The starting design was a 93-residue minibinder directed at the flagellar assembly factor FliW from Bacillaceae.

Target sequence: MQIETKLFGQVEINEDDVFHFSSGLPGFEQEQQFILLPIDEAGIYQSMQSVQNANVALIVTNPYVFFKDYEFTIDASTLNSLEIETKQQVTVFTVLTLQDPFASTTANLQAPIIVNHTNNKGKQMILTDTLYTTKHPIMPNGKDVHADAHSQS

Starting design: MKVVVEEEINGKKAKAVLTKKSITPKIYINGERAHLDPDILLFIIFLLFMSEEELEKELKKLKKNAKDEEGLIIYILAAMELKRKRERRKEKQ

Predicted structure:
């Protein structure tokens, strides 16, 4: 099927690749169907694109690429609603907030997106009682490690 | 659609090629394929969200600062994105 996207224009997708967020996402509760569109060949960055609304897309990444110690417990409600039986079924994404300079870009580690890749069900889970925040820098220093090389010095 | 940008700066040839199947350009410096690490990939994403006007302003600055291979890669990525935005706009008309 063909969809309109924010970053890629018109794209052909397979309906079987659509992810279902029965509660939507915070701020986009009416958007329940998303597709993941890789930005790079390795899929380090992806666009989580609404199937129905071209203007709704989130930039997401695998948080373990940048935060090797990232750890949390998936709550019982999320395990049940996504029908998760083993951790091999789970894929985790975090939403990026692009910053200027781009080296200051942050990941929301307090609200991981949990996907069961065997049934394509997903939910954004809000972590409680955690030191993780919504604005973790993804670069080694979060400010200046690559700023001069990448930020138009 | 295929978008190509090629420029010579300080005796080095930089080429960017973007095909319809990808949003990440292939970059060649003096004919050799350049590697795009995660920091450069993040910069590509940042370019996607810039307006044409912002990108035109930044492109002049990036060209002046394109003194090594990484700076040249950053410059040609920005030039490619500007061309892509202009061509996408023409297709909508």
């Amino acid at each position: 099927m063909q969809i309109e996207t924010k970053l890629f224009g018109q794209v052909e997708i397979n309906e079987d690749d659509v992810f279902h967020f029965s509660s939507g996402l915070p701020g986009f509760e009416q958007e329940q169907q998303f597709i993941l569109l890789p930005i790079d060949e390795a899929g380090i960055y992806q666009s989580m694109q609404s199937v129905q609304n071209a203007n709704v897309a989130l930039i997401v990444t695998n948080p373990y690429v940048f935060f090797k110690d990232y750890e949390f417990t998936i709550d019982a409600s999320t395990l049940n609603s996504l029908e998760i039986e083993t951790k091999q079924q789970v894929t985790v994404f975090t939403v990026l907030t692009l910053q200027d300079p781009f080296a200051s870009t942050t990941a929301n580690l307090q609200a991981p997106i949990i996907v069961n890749h065997t049934n394509n069900k997903g939910k954004q889970m809000i972590l409680t009682d955690t030191l993780y925040t919504t604005k973790h820098p993804i670069m080694p220093n979060g400010k200046d490690v690559h700023a001069d090389a990448h930020s138009q010095s | 659609m295929k978008v190509v940008v090629e420029e010579e700066i300080n005796g080095k040839k930089a080429k960017a090629v973007l095909t319809k199947k990808s949003i990440t350009p292939k970059i060649y410096i003096n004919g050799e394929r350049a590697h795009l690490d995660p920091d450069i990939l993040l910069f590509i994403i940042f370019l996607l969200f810039m307006s044409e006007e912002e990108l035109e302003k930044e492109l002049k600055k990036l060209k002046k600062n394109a003194k090594d291979e990484e700076g040249l890669i950053i410059y040609i990525l920005a030039a490619m994105e500007l061309k892509r935005k202009r061509e996408r706009r023409k297709e909508k008309q």

The binder lay against FliW mainly through its first helix. There Leu42 nestled among the target's Tyr45, Phe102, Thr105, Ile138 and Met139, while Ile45 and Phe49 covered the target's Ile59 and Leu98. A binder loop carrying Ile23 and Thr24 met the target at Ile39. All structures and effects described here came from computation, not experiment. Each candidate was made from, and compared with, the best design so far, called the working design.

## Candidate 1

F46D was predicted to weaken binding and was dropped. Phe46, in the first helix, had rested against the target's Asp100 and Phe102, whereas the variant could not be placed reliably. Aspartate probably both removed nonpolar surface and brought a like charge close to Asp100.

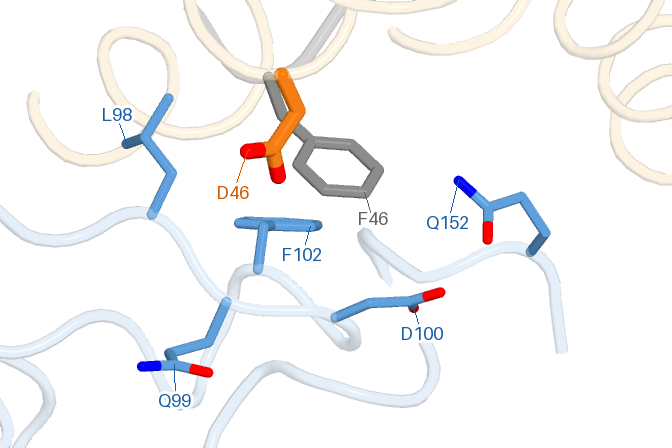
F46D laid onto the earlier pose near Asp100 and Phe102, with the old side chain gray, the new one orange and target residues blue. These views use one predicted model apiece and draw its polar contacts as dashes; the text counts only contacts that most of the models share.

## Candidate 2

I74M, in the third helix, came out ahead in the prediction and was kept. Neither side chain held a steady contact with FliW in this comparison, and binder Arg88 lost its hydrogen bond to the backbone of target Leu7, so the contacts left the gain unexplained.

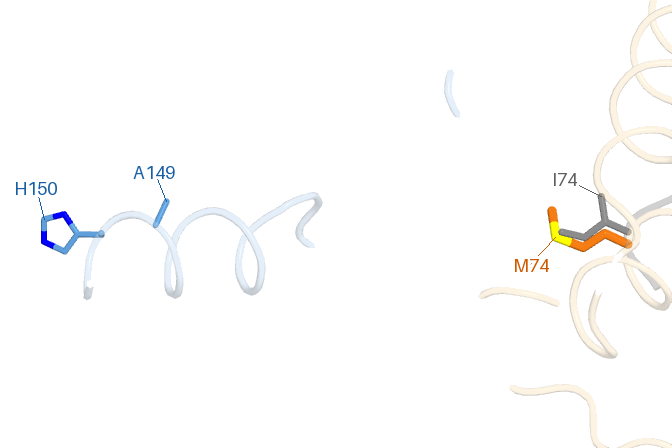
I74M near the target's Ala149 and His150.

## Candidate 3

With L62S, the modelled interaction got stronger, and the serine joined the working design. This second-helix position made no consistent contact with the target before or after, so any benefit was presumably indirect.

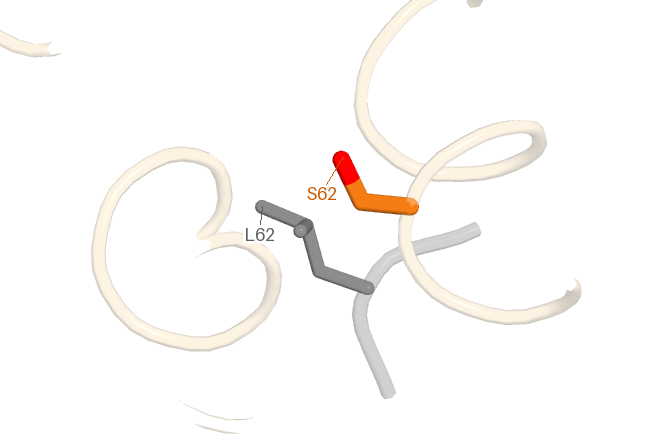
L62S, with no target residue close enough to be drawn.

## Candidate 4

L42N came out far behind in the prediction and was rejected. Leucine had filled the largely hydrophobic pocket around the target's Tyr45, Phe102, Ile138 and Met139; with asparagine, no dependable binding arrangement emerged. Burying a polar amide without good hydrogen-bond partners is costly, a likely reason for the loss.

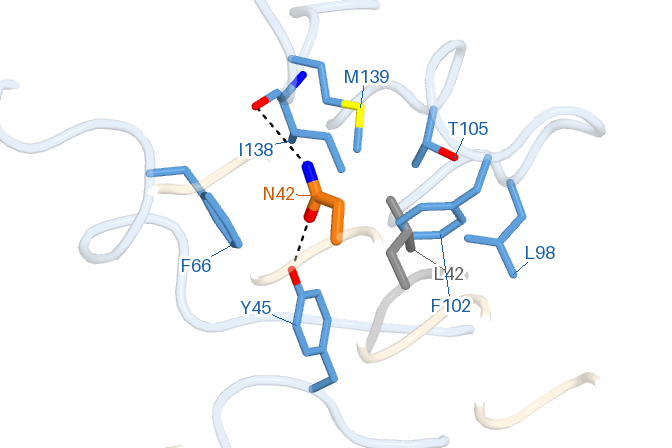
L42N among the target's Tyr45, Phe102, Ile138 and Met139.

## Candidate 5

L42F/E70Y/M74H was expected to be a much weaker binder and was discarded, its placement on FliW uncertain. In the working design, Met74 now touched target Phe102, while its third-helix neighbor Glu70 had no steady partner. Phenylalanine may have crowded the Leu42 pocket, but the three effects could not be separated.

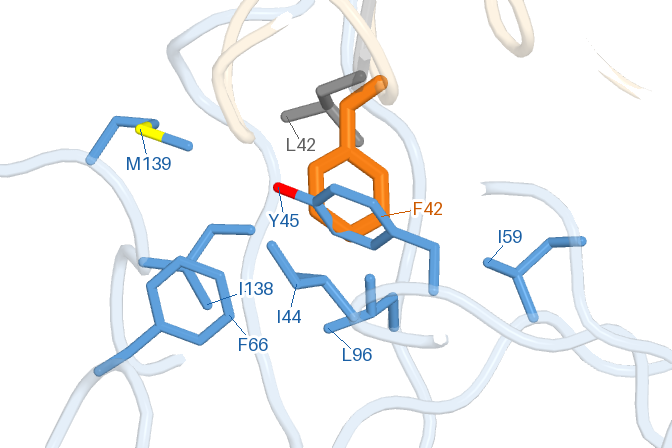
L42F laid onto the earlier pose, near the target's Tyr45, Ile138 and Met139.

## Candidate 6

T24V/F43Y was predicted to strengthen binding, and both substitutions were carried forward. In the loop, threonine's hydrogen bond to the backbone of target Ile39 gave way to valine packing against Ile39 and Asp40. Tyr43, in the first helix, stayed against target Phe102, and binder Phe49 regained contact with target Ile59. Better nonpolar packing may have helped, though neither substitution was tested alone.

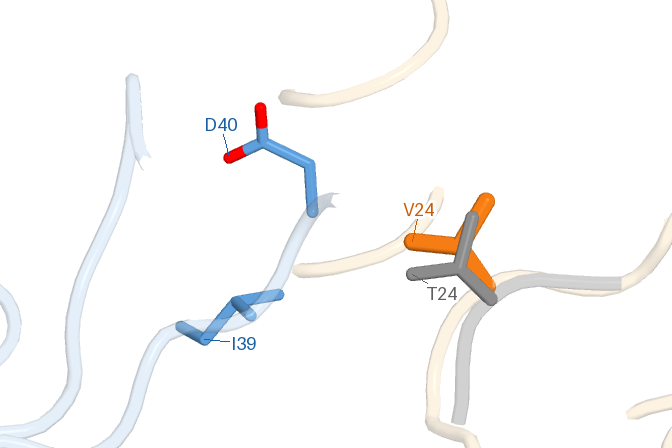
T24V beside the target's Ile39 and Asp40.

## Candidate 7

L42R was predicted to be very harmful, so leucine stayed. Its packing between the target's Tyr45, Phe102 and neighboring residues was replaced by no credible bound arrangement. Arginine is long and charged, and this pocket apparently offered nothing to offset burying it.

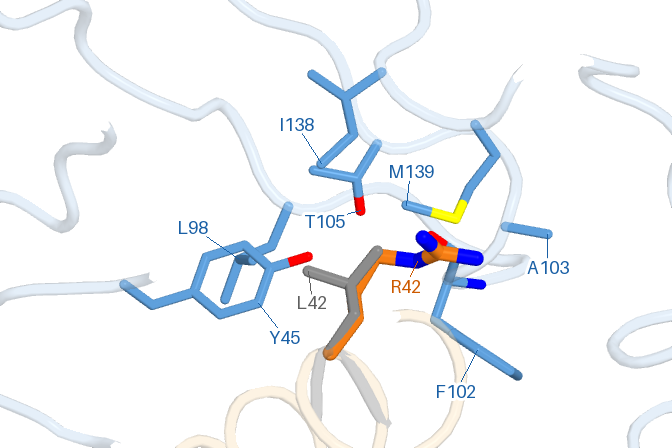
L42R laid onto the earlier pose, among the target's Tyr45, Phe102, Ile138 and Met139.

## Candidate 8

K61E left the modelled interaction about the same and was not adopted. Neither residue at this second-helix position engaged FliW steadily, which probably explained the tolerance of a charge reversal. Elsewhere, binder Phe49 lost a contact with target Lys6.

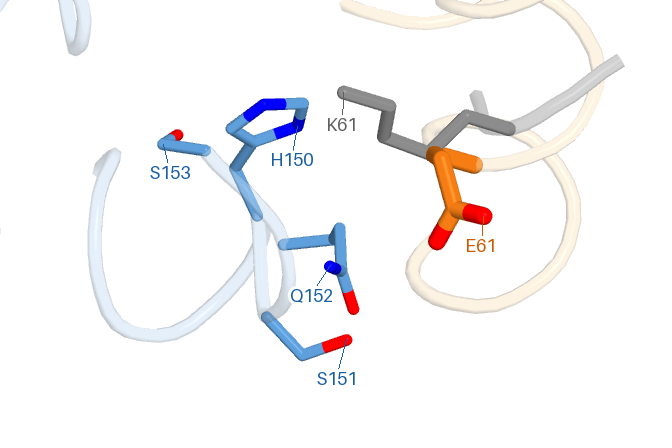
K61E near the target's His150, Ser151, Gln152 and Ser153.

## Candidate 9

The prediction put L41F/F46L/L48K far behind, and it was set aside without a trustworthy docked position. All three sites lay in the first helix: Leu41 had touched the target's Asp40 and Tyr45, Phe46 its Asp100 and Phe102, and Leu48 its Leu7. Added bulk at 41 or a charge beside Leu7 could have contributed, but no single cause was isolated.

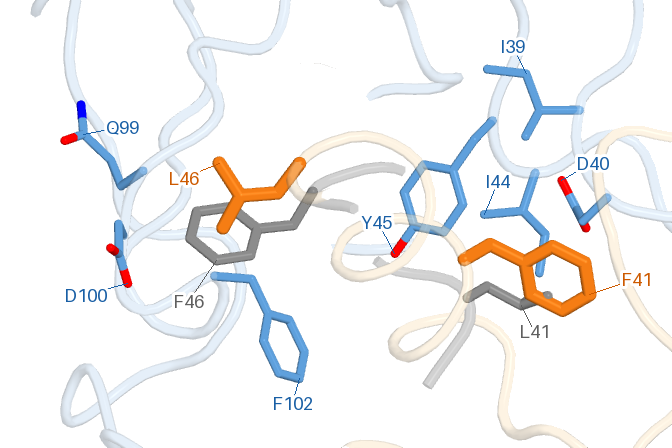
F46L and L41F near the target's Asp40, Tyr45, Asp100 and Phe102.

## Candidate 10

D39Y was predicted to be helpful and entered the working design. Early in the first helix, tyrosine lay against target Met139 as aspartate had, and an aromatic ring plausibly suited that nonpolar neighbor better than a carboxylate. The binder also shifted, however, and its Ile45, Leu48 and Phe49 lost contact with the target's Ile59, Leu7 and Lys6, respectively, so the gain may not have been purely local.

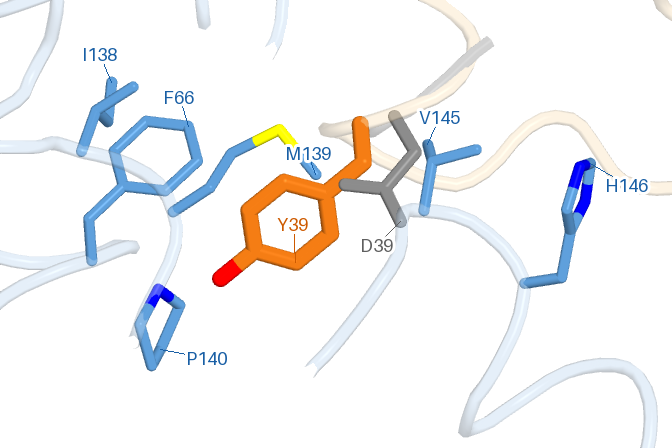
D39Y near the target's Phe66, Met139, Val145 and His146.

## Candidate 11

F49Q/D68S was predicted to be harmless but brought no advantage, and was not kept. At the far end of the first helix, glutamine retained phenylalanine's contact with target Leu98 but not with Leu7; loop position 68 remained without a partner. New packing, including binder Leu42 against target Leu98 and Ile45 against target Ile59, may have compensated.

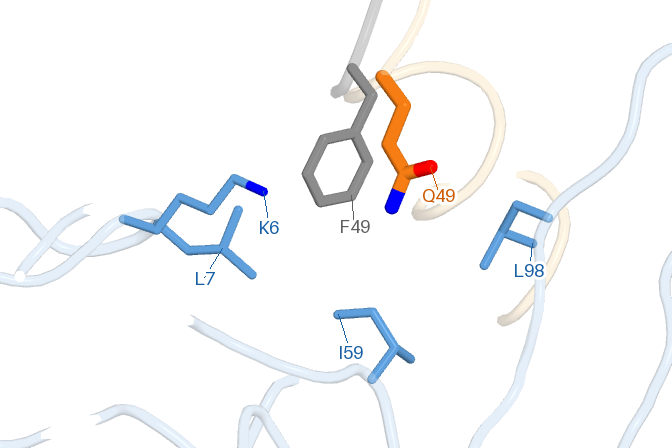
F49Q near the target's Lys6, Leu7, Ile59 and Leu98.

## Candidate 12

F46V came out level in the prediction, leaving the working design unchanged. Valine kept the contact with target Phe102 and exchanged Asp100 for Leu98. An aromatic ring thus seemed dispensable here, suggesting that aspartate's earlier penalty owed more to charge than to size.

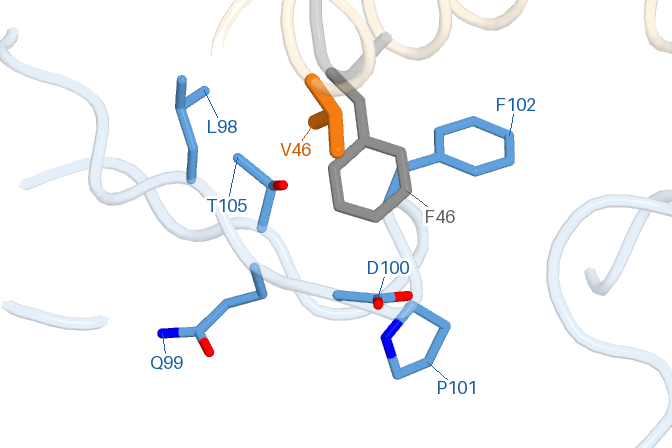
F46V near the target's Leu98, Asp100 and Phe102.

## Candidate 13

F46Y/E70V/M80F was expected to be a stronger binder and became the working design. Tyr46 rested on the target's Leu98 and Phe102 instead of Asp100 and Phe102. Val70 touched only target His146, where glutamate had by now also reached Val145, and third-helix position 80 stayed clear of FliW. Packing around target Leu98 rearranged, with binder Leu42 arriving and Phe49 leaving. The contacts did not single out a cause.

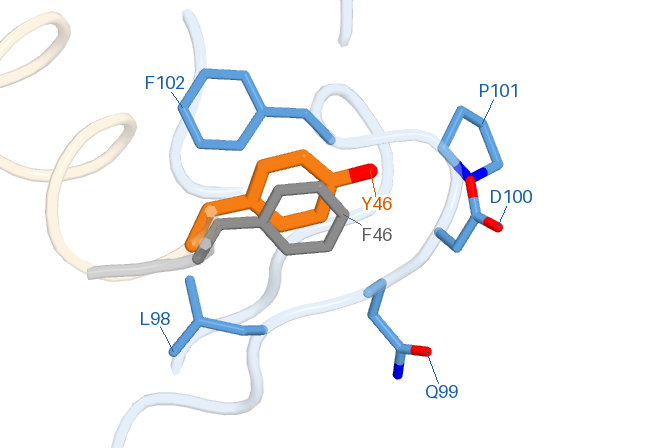
F46Y near the target's Leu98, Asp100 and Phe102.

## Candidate 14

Under P38Y/L42M the modelled interaction got much weaker, and the pair was rejected. At the start of the first helix, Tyr38 preserved proline's backbone hydrogen bond to target Tyr45 and its contact with Phe66. Met42 traded the target's Leu98 and Ile138 for Thr105 and Met139, and the binder shifted. Losing either proline's rigidity or leucine's branched shape might have been responsible.

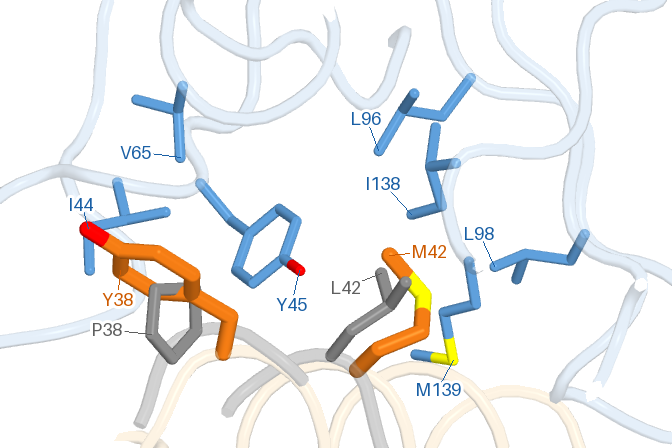
L42M and P38Y near the target's Tyr45, Leu98, Ile138 and Met139.

## Candidate 15

S22I/I23L/K26R came out ahead in the prediction and was retained. Unlike serine, Ile22 packed against the target's Pro38, Asp40 and Glu41. Leu23 kept the contacts with the target's Leu7, Phe8 and Ile39, and both it and Val24 gained backbone-to-backbone hydrogen bonds with Ile39. Arg26, on the adjoining strand, formed a salt bridge with target Glu41 that lysine had not, and binder Lys20 formed another. Together these additions probably anchored the loop, outweighing some lost first-helix packing.

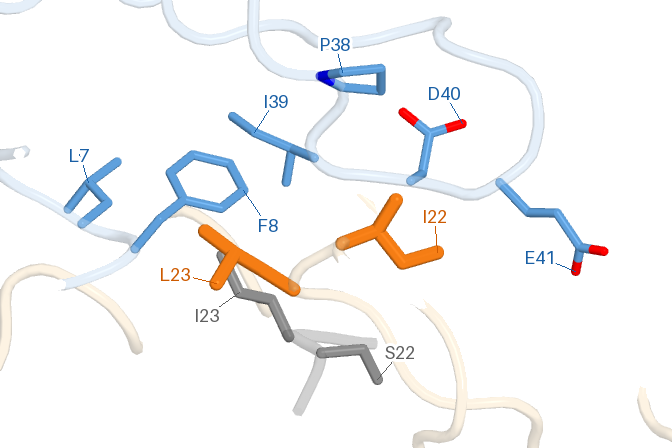
I23L and S22I beside the target's Leu7, Phe8, Pro38, Ile39, Asp40 and Glu41.

## Candidate 16

D37G/L41R/K61R was predicted to weaken binding and was not taken up. Arg41 made a salt bridge with target Asp40 while still touching Ile44 and Tyr45. Just before the first helix, Gly37 exchanged aspartate's hydrogen bond to target His146 for a backbone bond to Asp148, and position 61 lost a marginal contact with target His150. Binder Leu42 also lost the target's Thr105 and Met139, so the salt bridge may not have repaid the disturbed packing.

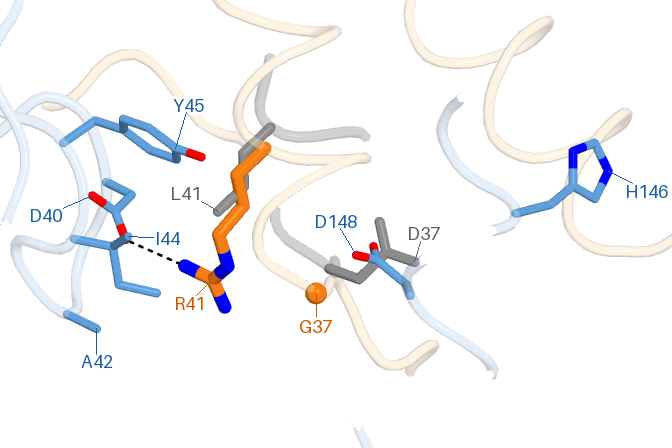
L41R and D37G near the target's Asp40, Tyr45, His146 and Asp148.

## Candidate 17

L41I/Y46Q made no real difference to predicted binding and was not adopted. Ile41 kept the target's Asp40 and Tyr45 but lost Ile44. Gln46 remained against target Phe102 while giving up the packing and hydrogen bond that tyrosine now made with Asp100. That bond therefore seemed inessential, though new contacts from binder Pro38 and Tyr39 may have offset its loss.

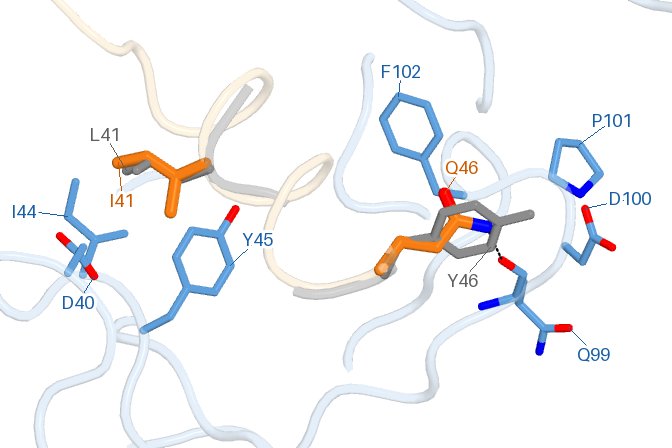
L41I and Y46Q near the target's Asp40, Tyr45, Asp100 and Phe102.

## The final design and what FliW favored

Candidate 15 was the best overall, with a confidently modelled interface, and came out far ahead of the starting design in the prediction. It carried S22I/I23L/T24V/K26R/D39Y/F43Y/F46Y/L62S/E70V/I74M/M80F.

Final design: MKVVVEEEINGKKAKAVLTKKILVPRIYINGERAHLDPYILLYIIYLLFMSEEELEKELKKSKKNAKDEVGLIMYILAAFELKRKRERRKEKQ

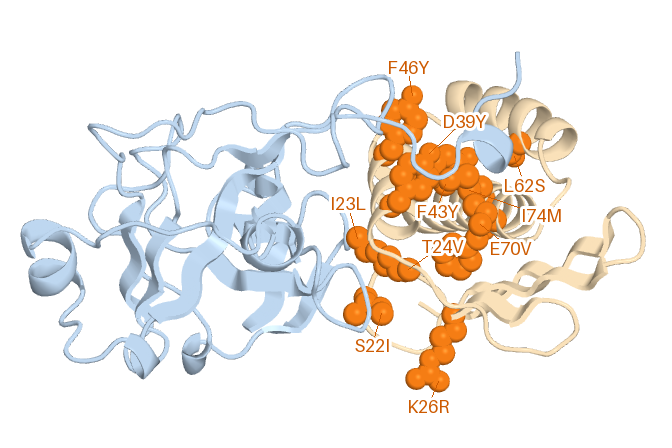
The whole final complex, with FliW pale blue, the binder pale orange and side chains that differ from the start as orange spheres.

The predictions favored a largely hydrophobic first helix centered on Leu42, seated among the target's Tyr45, Phe102, Thr105, Ile138 and Met139. Around it they favored tyrosine at 39 beside target Met139, an aromatic residue at 43 against target Phe102, and nonpolar residues at 41, 45 and 48, although 45 was never varied. Positions 46 and 49 appeared more permissive: uncharged side chains of several sizes were tolerated at 46, and glutamine at 49.

At a second site, the predictions favored aliphatic residues at binder positions 22 to 24, with backbone hydrogen bonds to target Ile39, and positive side chains such as Lys20, Arg26 and Arg33 around target Glu41. This evidence came from grouped substitutions and supported the arrangement as a whole.

The predictions argued most strongly against replacing Leu42: asparagine and arginine each came out far behind alone, as did the combinations containing phenylalanine or methionine. They also disfavored aspartate at 46 beside target Asp100 and, less certainly, bulky or charged replacements at 41 and 48.